# Side-chain choices in a minibinder for dihydroneopterin aldolase

The target was 7,8-dihydroneopterin aldolase from Pasteurellaceae: MTDKVFIHELTAFASIGAYEWEHTIKQRLVFNIEMAWDFSRTVADDDVQYCLNYAEVSQKILDFVENTPFKLVETVAYRVAELLQHEFGVKSLRIELHKPKAVAQSSSVGVIVER

The starting design was a 67-residue minibinder: GLIKPDDTPEERAVKRKDFKQYMPIYRKLADEGKEAEIEVLFEAIRSELSEKVAEDIIAEMPRALNQ

The predicted pose of the binder on its target:
Amino acid sequence: MTDKVFIHELTAFASIGAYEWEHTIKQRLVFNIEMAWDFSRTVADDDVQYCLNYAEVSQKILDFVENTPFKLVETVAYRVAELLQHEFGVKSLRIELHKPKAVAQSSSVGVIVER
Amino acid sequence: GLIKPDDTPEERAVKRKDFKQYMPIYRKLADEGKEAEIEVLFEAIRSELSEKVAEDIIAEMPRALNQ
Repeated sequence: MTDKVFIHELTAFASIGAYEWEHTIKQRLVFNIEMAWDFSRTVADDDVQYCLNYAEVSQKILDFVENTPFKLVETVAYRVAELLQHEFGVKSLRIELHKPKAVAQSSSVGVIVER
Repeated sequence: GLIKPDDTPEERAVKRKDFKQYMPIYRKLADEGKEAEIEVLFEAIRSELSEKVAEDIIAEMPRALNQ
């Protein structure tokens, strides 16, 4: 399947890091997400009930990420991938998770998870 | 100093608020000699703020510690 819904630069403020003090602040994580979706039924009747609701997807990701402490960005990306697969029925996806300026000489550092 | 003549009112507000938030963390890490964790704190500050604001806050924390 080549058709995709995407969410670009979805920004969460998360409790993340291996050190205890990191969980007393919020740190910005930025998601670029591509989700495979079959558009054929949606476009047959222009029917919103068959579309992947990117607003609900976005809110679910934000609620999960912002209310769960994590140590590793890899774990965040893996858990978000599982959430999308199990709660929204997304069968194939790519998540690119960025920590902006985590290395001062870079614009961001991050991980890519594919399913 | 923390506040610069060319700061906008918004930059001044952010600098004062975020310096107050981060300085206690920095002080404790510095007192405990946790240099690697201080660098992680600086990375967190750089991630959250514009380059100008972040660097002014980071530069001021060692100065404030030595008062």

The site included the target's aromatic residues Y19 and W21, a stretch running from I25 into a strand at Q27 and R28, and a mostly loop segment from P100 to A104. The binder faced these with two helices. All structures and binding changes described here came from computer prediction, with nothing measured in the lab.

Each step made one or two replacements in the reference, meaning the best design up to that point.

## The loop after P100

Step 1 changed E to N at position 43, in the binder's second helix, where glutamate had rested against target A102. The replacement was predicted to be beneficial and became part of the reference. Asparagine lay against target A104 instead. Binder E48 gained a hydrogen bond from its backbone to target R28, while binder S47 lost one to the backbone of target P100. A shorter, uncharged side chain may have suited this loop better.

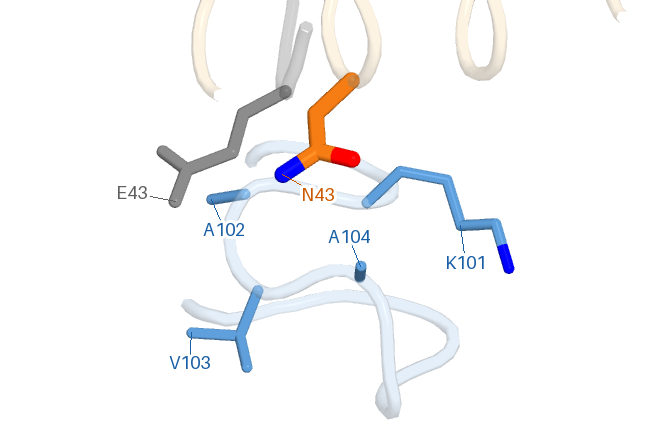
E to N at binder position 43, with the old side chain in gray, the new one in orange and target K101 to A104 in blue. Throughout, dashed lines are the polar contacts of just the one model drawn; a bond that most other predictions lack is treated as absent in the text.

Step 2 tried N to W at position 43, replacing the asparagine that touched target A104. This variant underperformed the reference in silico. Tryptophan still reached A104, and the backbone of binder R46 gained a hydrogen bond to target K101, so the contacts did not explain the decline. The large ring may have been awkward beside the loop.

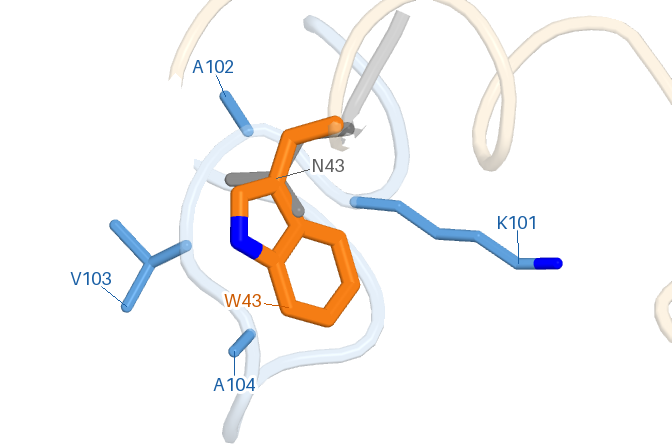
N to W at binder position 43, beside target K101 to A104.

## Around Y19, W21 and Q27

Step 3 made E to I at position 37. This second-helix glutamate had leaned on target Y19 and formed a hydrogen bond with target W21. The change was predicted to be strongly deleterious, and the binder could no longer be placed reliably. Isoleucine cannot accept a hydrogen bond from the tryptophan ring's NH, which was one plausible cause.

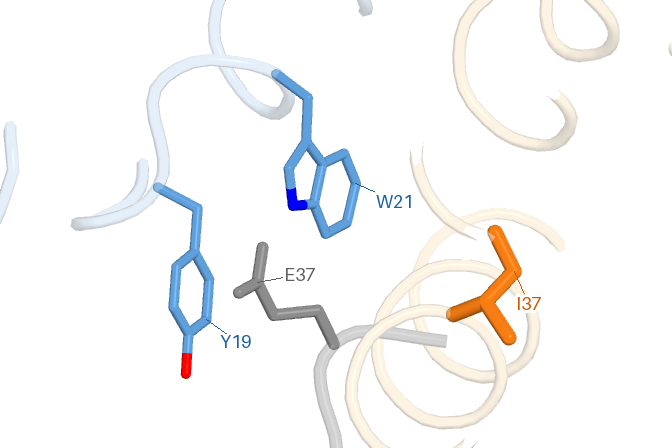
E to I at binder position 37, overlaid on the reference pose near target Y19 and W21.

In step 4, A to P at position 44 replaced a second-helix alanine in contact with target Q27. The design underperformed by a wide margin in silico and had no dependable bound arrangement. Proline lacks the backbone NH used in helical hydrogen bonding, so it probably disturbed the helix carrying most of the interface.

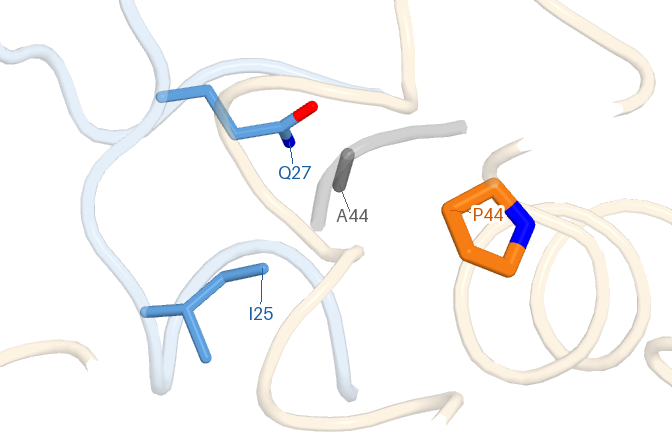
A to P at binder position 44, overlaid on the reference pose near target I25 and Q27.

Step 5 moved to the first helix with L to M at position 29, where leucine had touched target W21. The replacement was predicted to be deleterious. Methionine kept that contact, but the backbone of binder E48 lost its hydrogen bond to target R28. Branched leucine may have supported the ring more firmly than flexible methionine did.

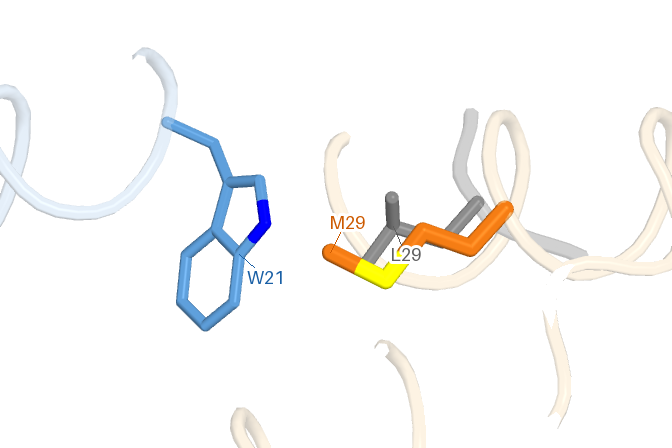
L to M at binder position 29, with target W21.

Step 6 introduced E to K at position 37, exchanging the glutamate that met target Y19 and hydrogen-bonded to W21. In silico it underperformed severely, leaving no trustworthy picture of the complex. Lysine reversed the charge and, like isoleucine, offered no side-chain acceptor for W21. That shared deficiency could account for both results.

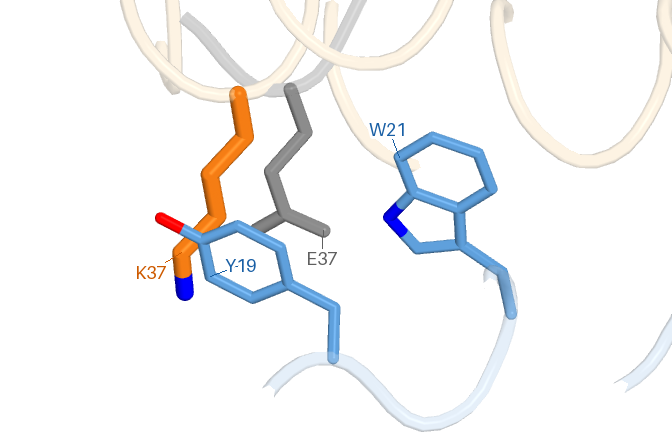
E to K at binder position 37, with target Y19 and W21.

Step 7 changed L to F at position 41, another second-helix neighbour of target W21. The effect was predicted to be deleterious. Phenylalanine stayed against W21, binder A44 now touched that ring too, and binder Q21 gained a hydrogen bond to the backbone of target T24. These additions left the result unexplained, a reminder that extra contacts need not improve a design.

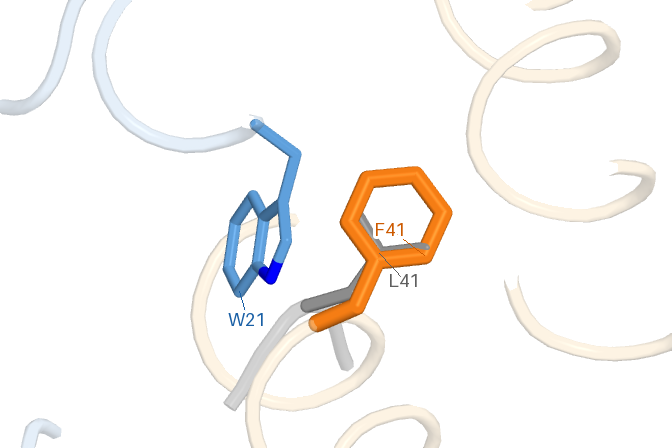
L to F at binder position 41, next to target W21.

## The Q27–R28 strand and the aromatic pair

Step 8 combined V to Y at position 40 with E to L at position 48, both in the second helix. Valine had touched target W21, while glutamate had contacted target F13, Q27 and R28 and hydrogen-bonded with R28. The pair underperformed in silico. Tyrosine reached target Y19 and W21, but leucine retained only F13. Lost hydrogen bonds, added bulk at position 40, or both could have been responsible.

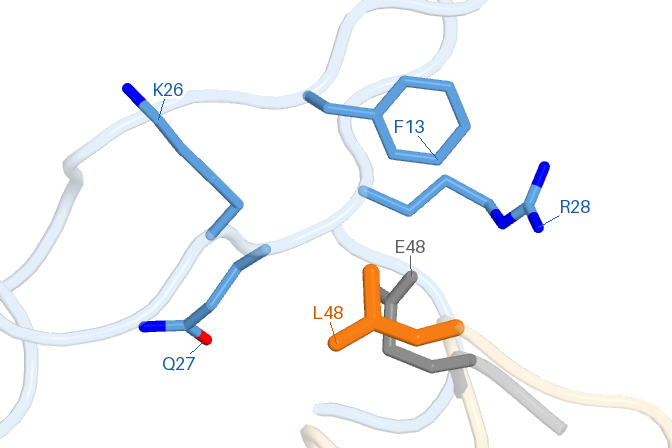
E to L at binder position 48, with target F13, K26, Q27 and R28.

Step 9 shortened two side chains through E to D at position 37 and E to D at position 48. The former glutamate had engaged target Y19 and W21, and the latter target F13, Q27 and R28. Together they were predicted to be highly deleterious, and the binder's placement became uncertain. Aspartate preserved the charge, suggesting that reach mattered at one or both positions.

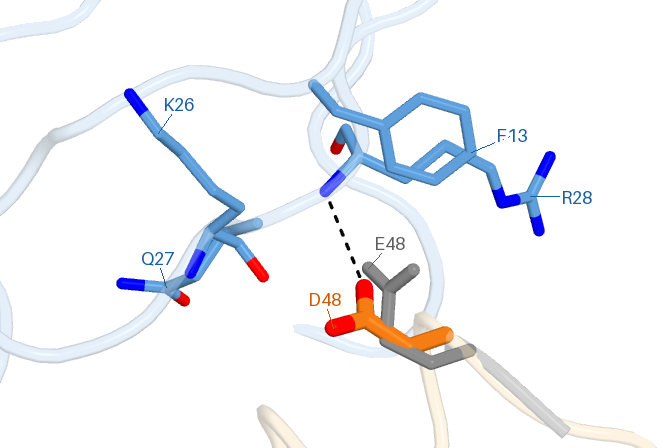
E to D at binder position 48, near target F13 and K26 to R28.

Step 10 made V to T at position 40, where valine lay against target W21. This was predicted to be neutral, and the reference kept valine. Threonine touched both Y19 and W21 on the target. Its branched shape closely resembles that of valine, which probably let it fit despite the added hydroxyl.

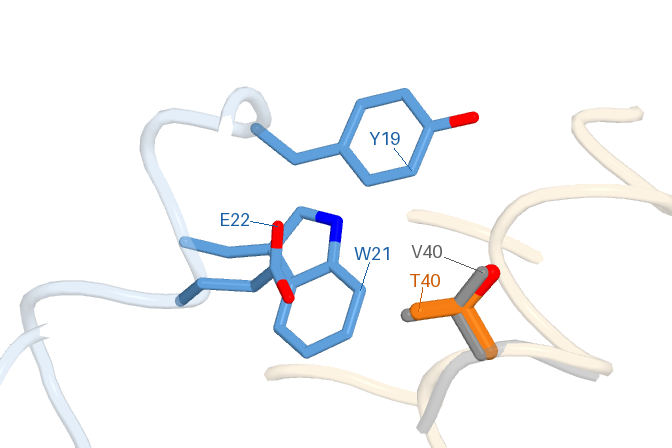
V to T at binder position 40, with target Y19, W21 and E22.

## Between the strand and the K101 loop

Step 11 changed S to G at position 47 in the second helix. Serine had sat against target P100 and K101, with its backbone hydrogen-bonded to target R28. The variant greatly outperformed the reference in silico and took its place.

Glycine kept the backbone bond while giving up the other contacts. Elsewhere, binder V40 reached target Y19, binder N43 hydrogen-bonded to the backbone of target A102, and binder R46 met target A104. Removing the side chain may have allowed the whole helix to settle more closely into the site.

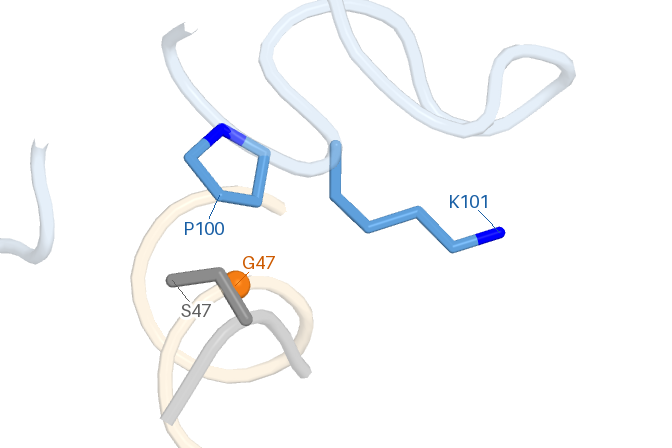
S to G at binder position 47, beside target P100 and K101.

Step 12 paired R to P at position 46 with E to K at position 48. Arginine had touched target K101 and A104, and glutamate had contacted target Q27 and hydrogen-bonded with R28. The combination was predicted to be strongly deleterious, with no reliable binding geometry. Proline might have distorted the second helix, and lysine might have been repelled by target R28, but their effects could not be separated.

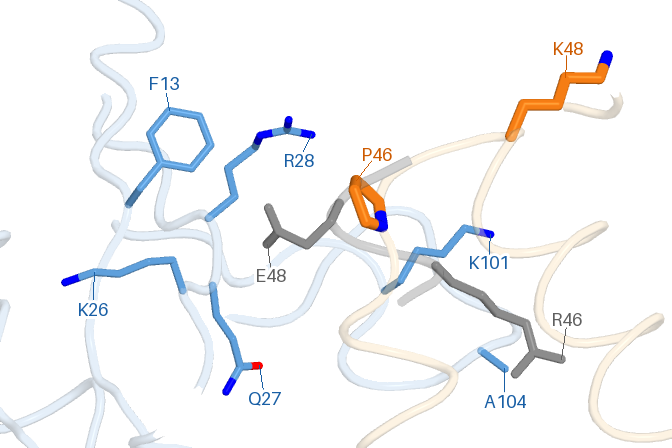
R to P at binder position 46 and E to K at position 48, overlaid on the reference pose with target F13, K26 to R28, K101 and A104.

## Across the face of both binder helices

Step 13 brought together V to F at position 40 and E to Q at position 48. Valine had rested on target Y19 and W21, and glutamate on target Q27 and R28. The design underperformed in silico. Phenylalanine kept both aromatic contacts, while glutamine touched Q27 and hydrogen-bonded to the target backbone at K26 and R28. Crowding at position 40 was a possible cause, although neither replacement was tested alone.

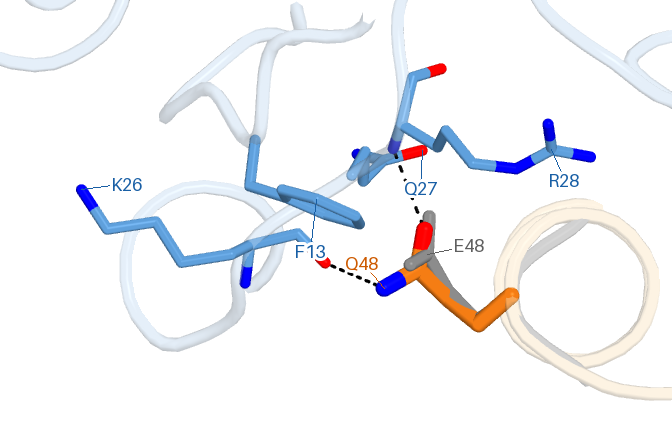
E to Q at binder position 48, with target F13 and K26 to R28.

Step 14 made Y to F at position 22 and N to D at position 43. The first-helix tyrosine had touched target I25, while asparagine had met target A104 and hydrogen-bonded to the backbone of A102. The predicted effect was heavily deleterious.

Phenylalanine stayed on target I25, but aspartate only grazed the loop, and binder Q21 lost contact with target I25. Aspartate's side chain cannot donate a hydrogen bond to a backbone carbonyl, and it restored the negative charge removed in step 1. Either feature could have mattered, as could the missing tyrosine hydroxyl.

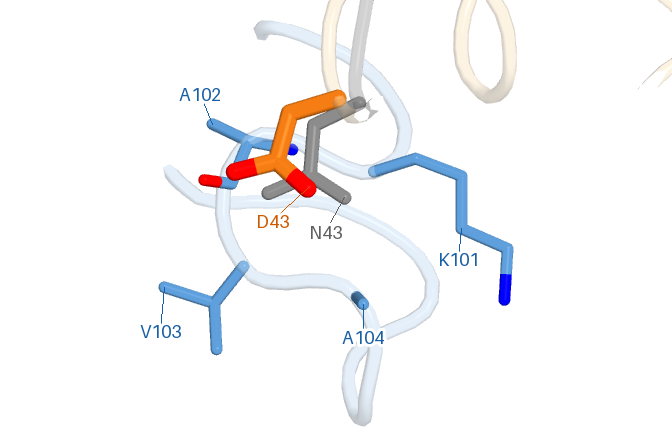
N to D at binder position 43, alongside target K101 to A104.

Step 15 tested V to Y at position 40 alone, replacing the valine against target Y19 and W21. It underperformed the reference in silico. Tyrosine touched both rings, but binder R46 lost contact with target A104. Taken with the threonine result, this suggested that a compact residue at position 40 let the helix sit better than an aromatic one.

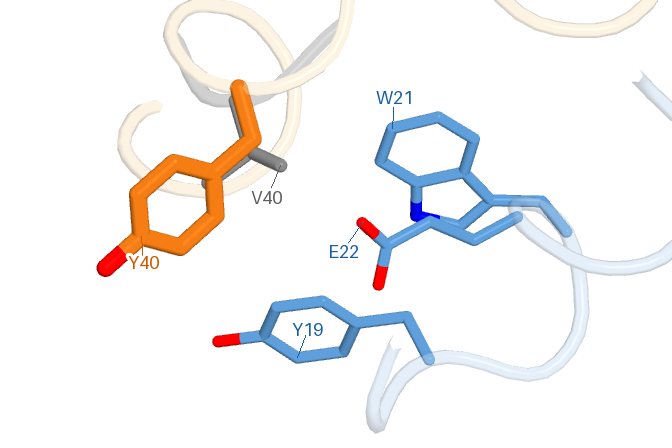
V to Y at binder position 40, near target Y19, W21 and E22.

Step 16 combined Q to L at position 21 with E to N at position 48. The first-helix glutamine had touched target I25, and glutamate had lain along target Q27 and R28, hydrogen-bonding with the latter. The pair was predicted to be beneficial, and both replacements were carried forward.

Leucine kept the contact with target I25, and asparagine hydrogen-bonded to the target backbone at K26 and R28, although binder R46 no longer reached target A104. Leucine may have been a better hydrophobic partner for isoleucine, and the short amide may have suited the backbone. Neither could be given the credit alone.

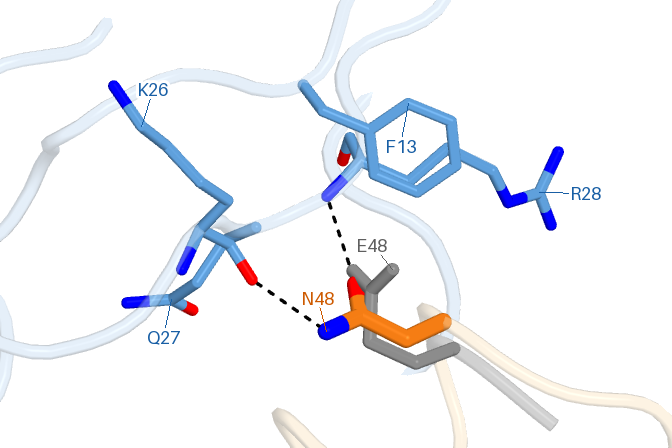
E to N at binder position 48, with target F13 and K26 to R28.

## Along the binder's second helix

Step 17 introduced E to M at position 37 and E to I at position 39. Binder E37 had touched target Y19 and hydrogen-bonded to W21, whereas binder E39 had no consistent partner on the target. The variant underperformed sharply in silico and could not be positioned with confidence. Losing the W21 hydrogen bond would fit the earlier results, though a contribution from position 39 remained possible.

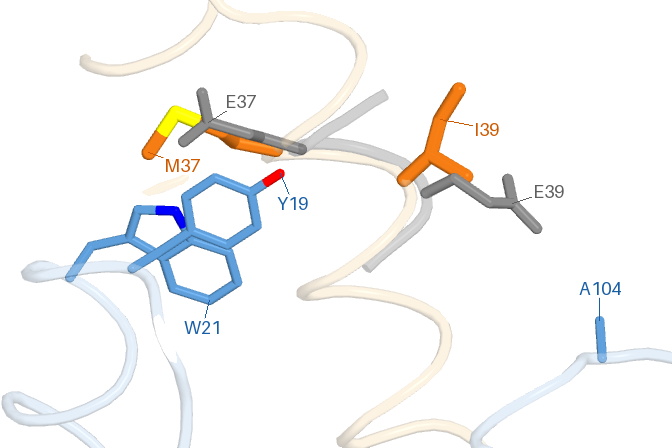
E to M at binder position 37 and E to I at position 39, overlaid on the reference pose with target Y19, W21 and A104.

Step 18 made E to Q at position 37, again replacing the partner of target Y19 and W21. The change was predicted to be neutral, so glutamate stayed. Glutamine preserved both the Y19 contact and the W21 hydrogen bond. This implied that an oxygen acceptor at a suitable distance mattered more than negative charge.

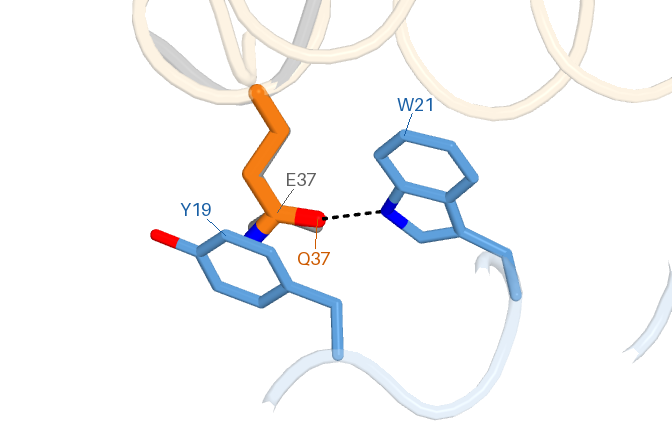
E to Q at binder position 37, beside target Y19 and W21.

Step 19 changed R to L at position 46, where arginine lay against target K101. The variant roughly matched the reference in silico and was not adopted. Leucine kept the same contact, suggesting that arginine's hydrocarbon portion had been the useful part here.

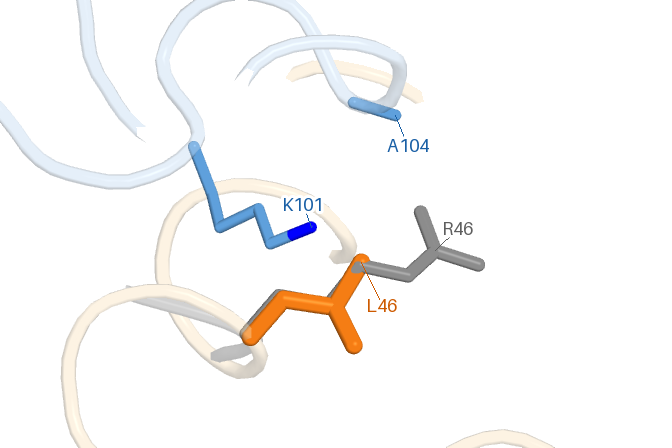
R to L at binder position 46, with target K101 and A104.

## The whole interface

The best design was the reference from step 16, which far outperformed the starting design in silico. It carried Q to L at position 21, E to N at position 43, S to G at position 47 and E to N at position 48.

Its sequence was: GLIKPDDTPEERAVKRKDFKLYMPIYRKLADEGKEAEIEVLFNAIRGNLSEKVAEDIIAEMPRALNQ

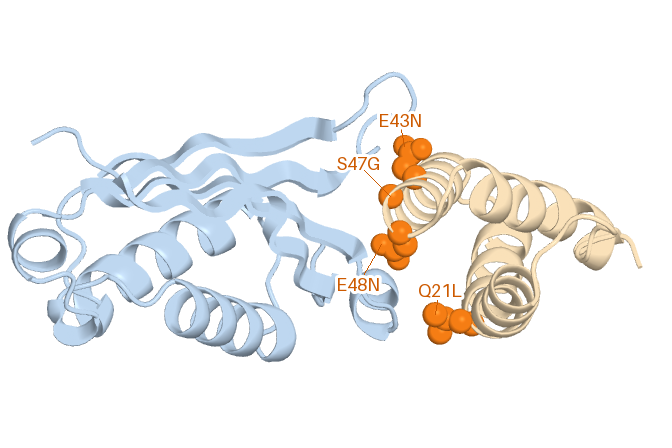
The final complex, with the target in pale blue, the binder in pale orange and side chains that differ from the start as orange spheres.

The predictions favored a binder that surrounded target W21 with aliphatic side chains, supplied here by binder I25, L29, V40 and L41. Leucine was preferred to methionine at position 29 and to phenylalanine at 41, while position 40 suited compact valine or threonine. Position 37 called for glutamate or glutamine, each able to lie against target Y19 and accept a hydrogen bond from W21. Nearby, binder L21 and Y22 covered target I25.

Toward the strand and loop, the predictions favored small residues and hydrogen bonds involving the backbone. On the binder, that meant asparagine at 43, alanine at 44 and especially glycine at 47. Asparagine at 48 was supported only in combination with leucine at 21, and position 46 accepted either arginine or leucine.

The predictions argued against proline in the second helix, aromatic bulk at positions 40, 41 and 43, and side chains at 37 that could not make the W21 hydrogen bond. Less certainly, they also argued against a negative charge at position 43.